# Substitutions in a minibinder against a Flavobacteriales START-like protein

The starting design is an 87-residue minibinder that rests its second and third helices against a START-like domain-containing protein from Flavobacteriales. All structures and binding effects here are computed, not measured.

Target sequence, possibly one domain of the protein: MAKTKVHFEYPMHCQSEILYEYLASAEGLAEWFAEEVVEKGDDFYFSWNGGEPEKATMIRYKPESFVRYRWEVDEGTKNFFEMTIVIDEITNDLSLNITDFADEGDEEEVKQYWDNLIENLQIKLGAA

Starting design: SFVEEVLRLVREKGNLKSLEQVVKYFQRGRRRSPFGKWYESQFVLVATELYRRRYGSRFEFAKGSSGYLSDEVVEELLREAEEYVRQ

Co-folded model of the target and the binder:
Amino acid sequence: MAKTKVHFEYPMHCQSEILYEYLASAEGLAEWFAEEVVEKGDDFYFSWNGGEPEKATMIRYKPESFVRYRWEVDEGTKNFFEMTIVIDEITNDLSLNITDFADEGDEEEVKQYWDNLIENLQIKLGAA
Amino acid sequence: SFVEEVLRLVREKGNLKSLEQVVKYFQRGRRRSPFGKWYESQFVLVATELYRRRYGSRFEFAKGSSGYLSDEVVEELLREAEEYVRQ
């Protein structure tokens, strides 16, 4: 099934070092991305409601800059999801750029998925 | 009618528009994807809380080992939700 690359940008009100830890560690991801996260080497296991975990592998990263994961179901393809920290050169505003791949016809659902997740992240960062 | 109450609650709160998208997403056969698992989890969270509030101690007979509604109850509710939304 063909997938389409999608991009989303979200404002963030935090330091890049802190944000990166929420993107790249099991402890950080468990605050907003999934209910439980277990890290084994480069492999991350995400679960909800005590259900069976979904596996993703951290395939590329640069500390305080970005992290790229590939879901197990996407292994052998070019599909991934990536979270990139961007600082505006003029305003110094920090944003989080999401790159993902959506099945044809699911683009709106994938956007709503990320909108909900990032809202959780923003709340967690504001409370910290 | 329990499912109708869950869907009504989602609409009234506004912040759970994703529950209609859960049903829409499942109608496309996407339930076993990482996104599908997330959408299902949101439905389960709302349904479990509503079930616990509405039925009190009877929740213990519908609860699974995780503390959420059992897989059997969730499957039944999701099937009912798909049918309801399809109307």
């Amino acid at each position: 099934m063909a997938k389409t690359k999608v991009h989303f940008e979200y404002p963030m009100h935090c330091q890049s070092e802190i944000l990166y830890e929420y993107l790249a560690s099991a402890e950080g991801l468990a605050e907003w991305f999934a209910e439980e996260v277990v890290e084994k080497g480069d492999d991350f296991y995400f679960s909800w409601n005590g259900g069976e975990p979904e596996k993703a592998t951290m395939i590329r990263y640069k500390p305080e800059s970005f992290v790229r994961y590939r879901w197990e179901v996407d292994e052998g393809t070019k599909n991934f999801f990536e979270m990139t920290i961007v600082i505006d050169e003029i305003t110094n505003d920090l944003s989080l750029n999401i790159t993902d791949f959506a099945d044809e016809g699911d683009e709106e659902e994938v956007k709503q998925y990320w909108d909900n997740l990032i809202e959780n992240l923003q709340i967690k960062l504001g409370a910290a | 009618s329990f499912v109708e109450e869950v869907l009504r609650l989602v609409r009234e709160k506004g912040n759970l528009k994703s529950l209609e998208q859960v049903v829409k997403y499942f109608q496309r056969g996407r339930r076993r994807s990482p996104f599908g698992k997330w959408y299902e989890s949101q439905f389960v969270l709302v349904a479990t809380e509503l079930y616990r509030r509405r039925y009190g101690s009877r929740f213990e007979f519908a609860k699974g080992s995780s503390g959420y509604l059992s897989d059997e109850v969730v499957e039944e509710l999701l099937r009912e939700a798909e049918e309801y939304v399809r109307q």

Binder helix 2 faces an acidic patch, target Asp106 and Glu109. Helix 3 covers more hydrophobic ground, including target Trp48, Trp71, Val110, Tyr113 and Leu117. From a loop, binder Ser66 and Tyr68 hydrogen-bond to the target's Asn49 backbone and to its Glu35, respectively. Each design is compared with the parent sequence, meaning the best one so far.

## P34R

For the P34R variant, predicted affinity declines. Binder Pro34, in helix 3, sits against target Trp71 and Val73, whereas the arginine version cannot be placed reliably. A long, charged side chain is probably a poor match for a patch that accommodates a compact nonpolar ring.

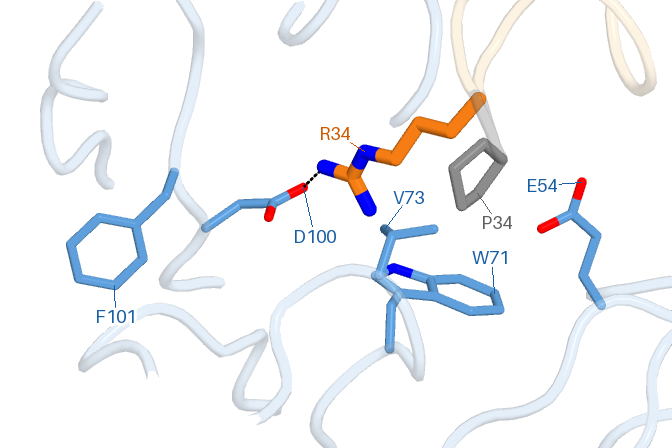
P34R beside target Trp71 and Val73, with the old side chain gray, the new one orange and target residues blue. The close-ups each come from a single predicted structure, whose polar contacts are dashed; the text follows the consensus of the predictions, so the two can differ.

## Y39F

The Y39F substitution is predicted to reduce affinity. Binder Tyr39, in helix 3, leans on target Glu109 and hydrogen-bonds to its backbone. Phenylalanine keeps the ring but lacks the hydroxyl, so losing that bond is a plausible cause, though the variant's own contacts are uncertain.

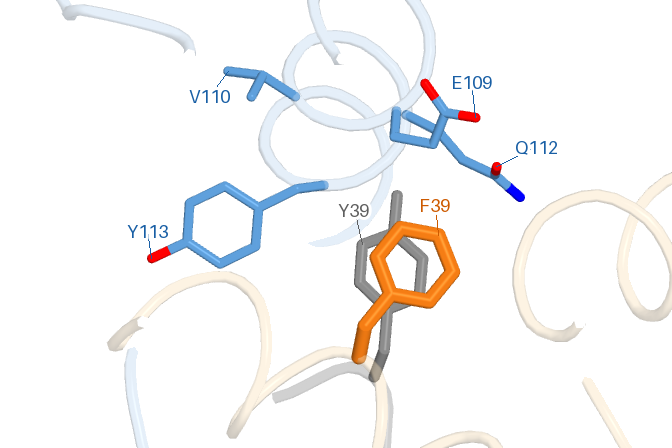
Y39F with target Glu109, Val110, Gln112 and Tyr113.

## W38Y

The W38Y variant is one to drop, as it is expected to bind worse. From helix 3, binder Trp38 spans target Trp48, Tyr113, Asn116 and Leu117. No dependable binding mode emerges with tyrosine, whose single ring may be too small for that surface.

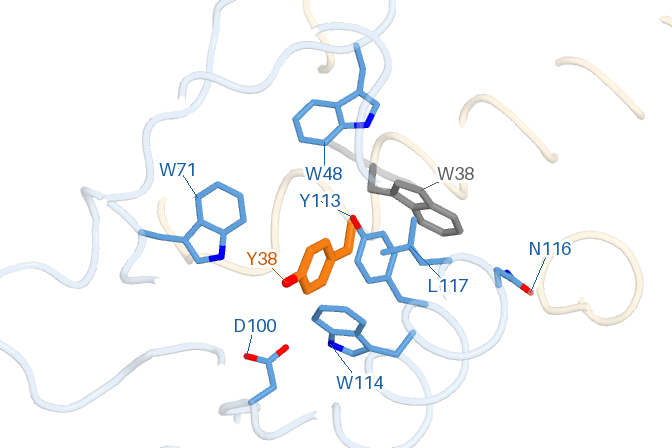
W38Y among target residues including Trp48, Tyr113, Asn116 and Leu117.

## R28S

Against the parent sequence, R28S likely loses on predicted binding. Binder Arg28, in helix 2, forms a salt bridge with target Asp106 and a hydrogen bond to the Gly105 backbone. The variant's placement is unresolved, but serine has no charge and is presumably too short to replace either interaction.

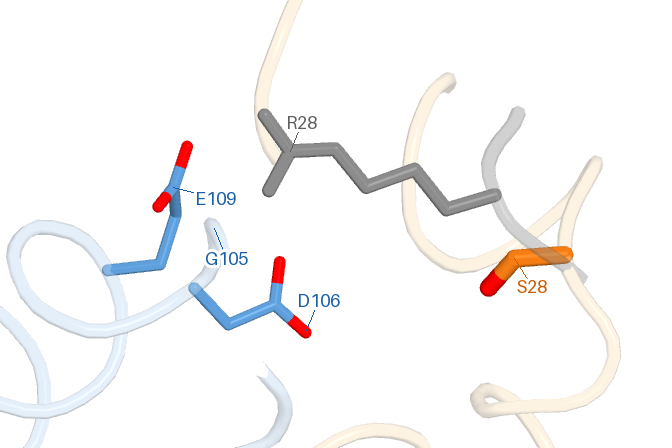
R28S with target Gly105, Asp106 and Glu109.

## K37E

For modelled binding, K37E is harmful. Binder Lys37, in helix 3, lies against target Trp48 and pairs with Glu54. Reversing the charge could set two carboxylates against each other, although there is no trustworthy pose to confirm it.

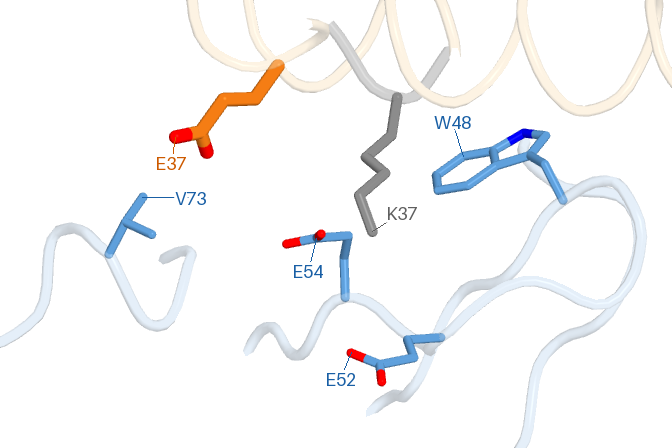
K37E laid onto the earlier design's pose, with target Trp48, Glu52, Glu54 and Val73.

## R30V

The R30V change seems to hurt predicted binding. Binder Arg30, in helix 2, has no persistent contact with the target, and the valine version finds no convincing pose. The contacts do not explain this loss.

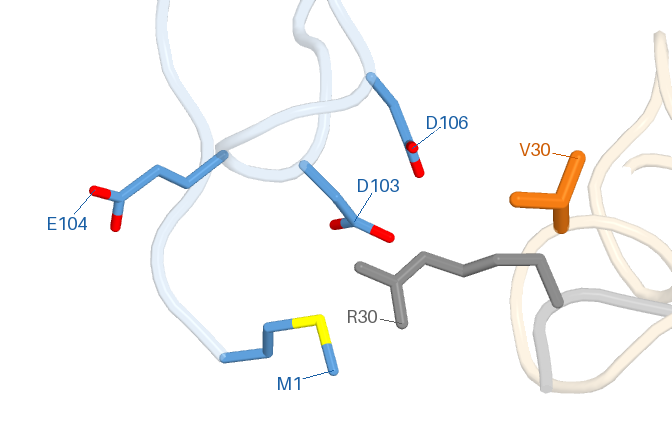
R30V with target Met1, Asp103, Glu104 and Asp106.

## S41Q

For the S41Q variant, computed affinity declines. Binder Ser41, in helix 3, tucks against target Trp48. Glutamine may be too bulky beside that target loop, but the new complex is too uncertain to show a clash. The starting design remains the parent sequence.

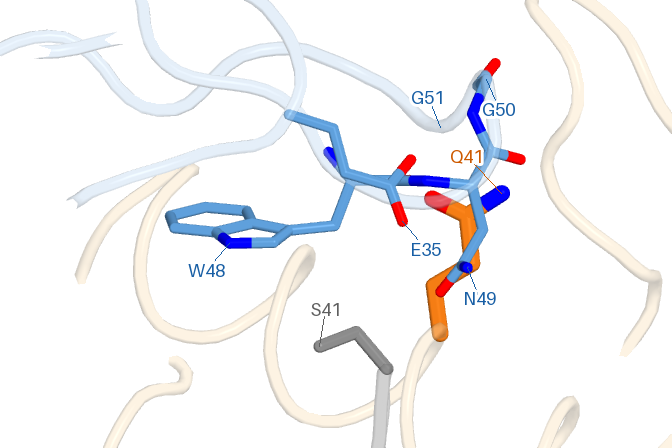
S41Q laid onto the earlier design's pose, near target Trp48, Asn49 and Gly50.

## G14L

The G14L substitution greatly enhances predicted affinity and is carried forward. Binder Gly14, in helix 1, has no lasting target contact. Leu14 rests against target Asn116, and its backbone hydrogen-bonds to Gln112 and Asn116.

The binder also shifts: its Leu16 now meets target Gln112, while its Lys37 and Tyr39 gain hydrogen bonds to the backbones of target Glu52 and Tyr113, respectively. Leucine offers a packing surface and a less flexible backbone than glycine, which may together anchor this edge of the binder on the target helix.

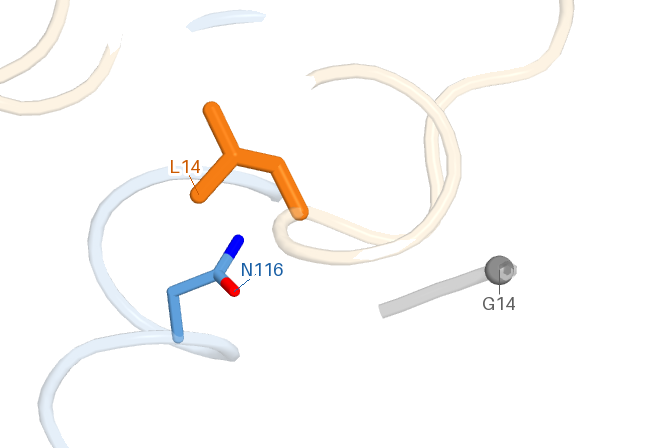
G14L beside target Asn116, with the old binder laid onto the new pose.

## W38Y on the G14L background

This W38Y variant is a drop, with much worse predicted binding. Binder Tyr38 keeps target Tyr113, Asn116 and Leu117 but loses Trp48. That suggests the larger indole matters because it bridges the target helix and the loop carrying Trp48.

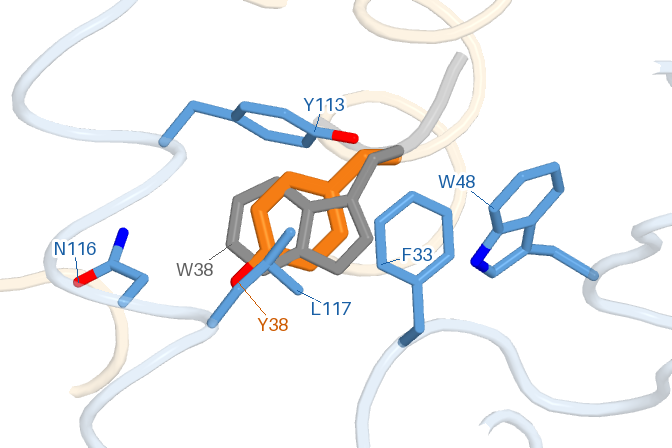
W38Y with target Phe33, Trp48, Tyr113, Asn116 and Leu117.

## F26A

Against the parent sequence, F26A likely wins on computed binding. Neither phenylalanine nor alanine at this helix 2 position holds a target contact, and the one change elsewhere is that binder Phe35 stops touching target Asp106. The contacts do not account for the gain, which could arise within the binder. The parent sequence is now G14L/F26A.

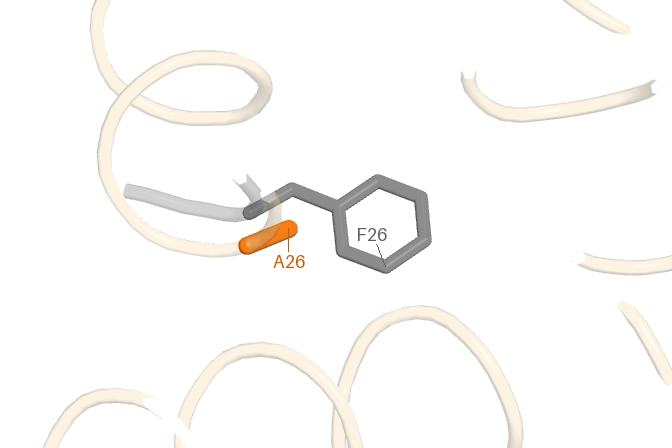
F26A, with no target residue close enough to be drawn.

## F35H

For predicted binding, F35H is beneficial. Binder Phe35, in helix 3, touches target Glu109, Val110 and Tyr113. Histidine keeps the last two and adds a hydrogen bond to target Asp100, so a polar ring seems to suit this border between hydrophobic and acidic surface.

Elsewhere, binder Lys17 picks up target Glu108, while binder Lys37 gives up its bond to the Glu52 backbone and its salt bridge with Glu54. The parent sequence becomes G14L/F26A/F35H.

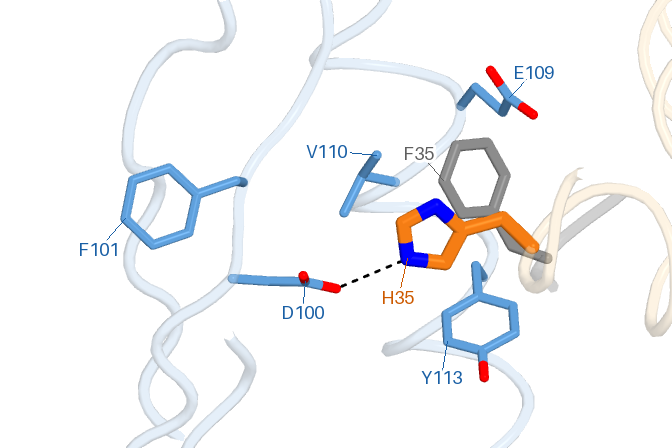
F35H with target Asp100, Phe101, Glu109, Val110 and Tyr113.

## W38L

The W38L change seems to hurt badly in the prediction. Binder Leu38 reaches target Tyr113 and Leu117 but loses Trp48 and Asn116, and the return of the salt bridge from binder Lys37 to target Glu54 does not compensate. Like tyrosine, leucine misses Trp48, which points to a need for tryptophan's breadth as well as its hydrophobicity.

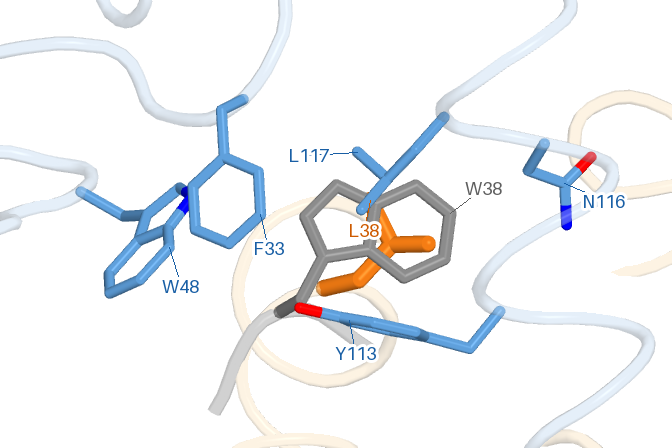
W38L with target Phe33, Trp48, Tyr113, Asn116 and Leu117.

## L45Y

For the L45Y variant, predicted affinity holds about steady. Either side chain at this helix 3 position only grazes target Asn49, so the ring and hydroxyl apparently have little to engage. The parent sequence keeps Leu45.

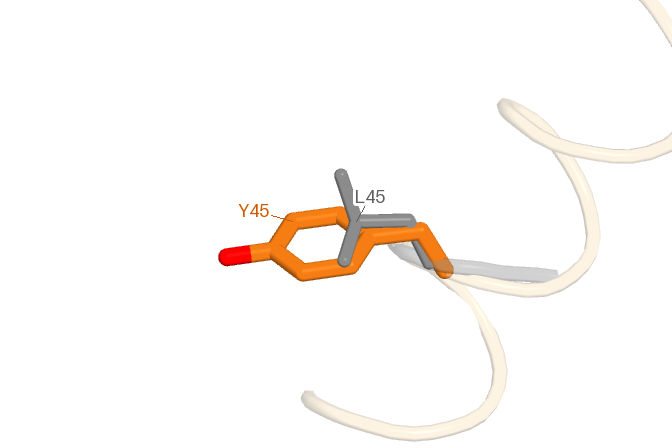
L45Y, with no target residue near enough to appear.

## Y39Q

The Y39Q substitution sharply reduces modelled affinity. Binder Tyr39 lies against target Glu109 and Tyr113 and hydrogen-bonds to both backbones, whereas glutamine makes no stable contact. The binder shifts, its Leu14 loses the bond to target Gln112, and its Lys17 and Gln21 lose interactions with target Glu108.

Taken with Y39F, this suggests that neither a ring nor a polar group suffices alone. Tyrosine's rigid ring probably holds the hydroxyl where the target backbone can use it.

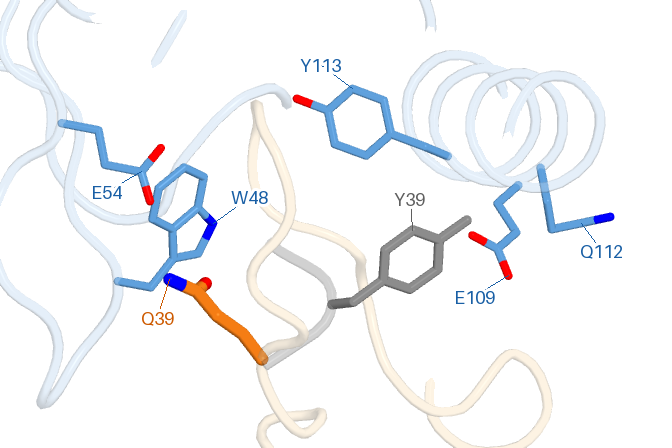
Y39Q with target residues including Glu109, Gln112 and Tyr113.

## H35R

The H35R variant brings no real gain or loss in expected binding. Binder Arg35 still contacts target Val110 and Tyr113, and a salt bridge replaces the hydrogen bond to Asp100. Binder Pro34 adds a contact with target Glu54, and binder Lys37 regains its links to Glu52 and Glu54, without net benefit. Both residues at position 35 appear to do the same job, and His35 stays.

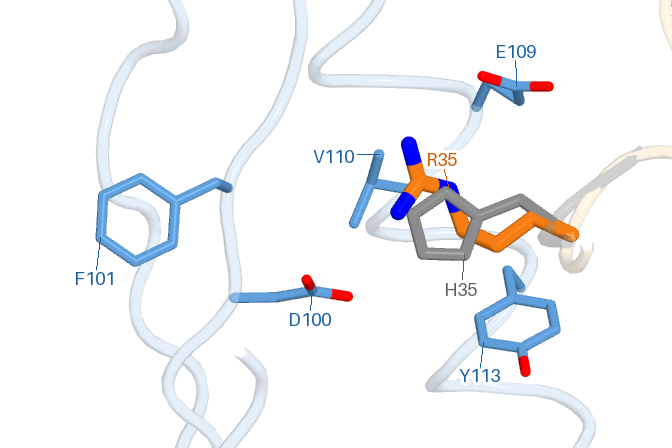
H35R with target Asp100, Phe101, Glu109, Val110 and Tyr113.

## N15G

Against the parent sequence, N15G likely ties on predicted binding. This binder loop position just brushes target Gln112 as either asparagine or glycine, so the side chain probably contributes little. Asn15 is retained.

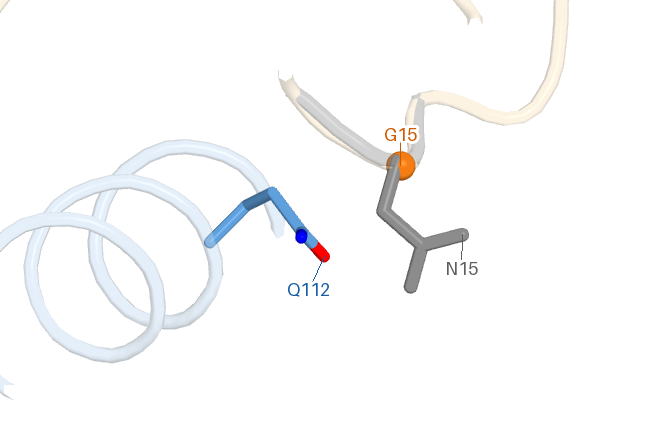
N15G beside target Gln112.

## G14L/F26A/F35H and what the target wants

The best design overall is G14L/F26A/F35H, which has a confidently modelled interface and is predicted to bind far better than the start.

Final sequence: SFVEEVLRLVREKLNLKSLEQVVKYAQRGRRRSPHGKWYESQFVLVATELYRRRYGSRFEFAKGSSGYLSDEVVEELLREAEEYVRQ

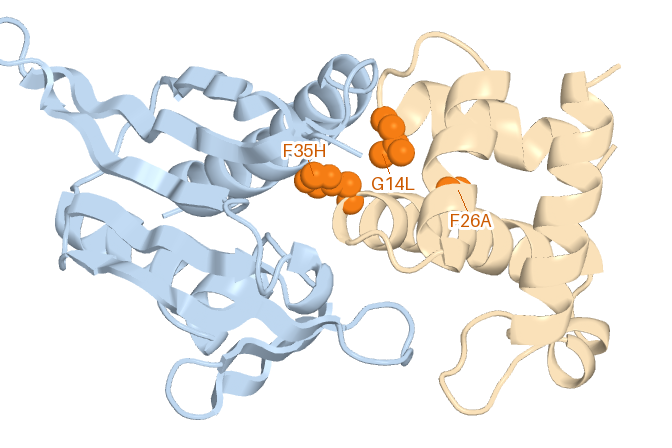
The whole final complex, with the target pale blue, the binder pale orange and side chains that differ from the start as orange spheres.

The predictions favor an interface built on binder Trp38 and Tyr39: a broad indole linking target Trp48 to the helix around Tyr113, and a phenol bonding to that helix's backbone. They strongly prefer leucine to glycine at binder position 14, against target Asn116. Position 35 does best with histidine or arginine, which pack while offering target Asp100 a polar partner. Alanine is preferred to phenylalanine at position 26, for no reason evident in the contacts.

On the less certain evidence of the starting background, the predictions also favor keeping binder Arg28 opposite the acidic patch, compact Pro34 and Ser41 against the target's tryptophans, and Arg30 despite its lack of a steady partner. Peripheral positions 15 and 45 tolerate the substitutions tried. What the predictions argue against is an acid at binder position 37 facing target Glu54 and, above all, shrinking Trp38 or taking the ring or hydroxyl from Tyr39.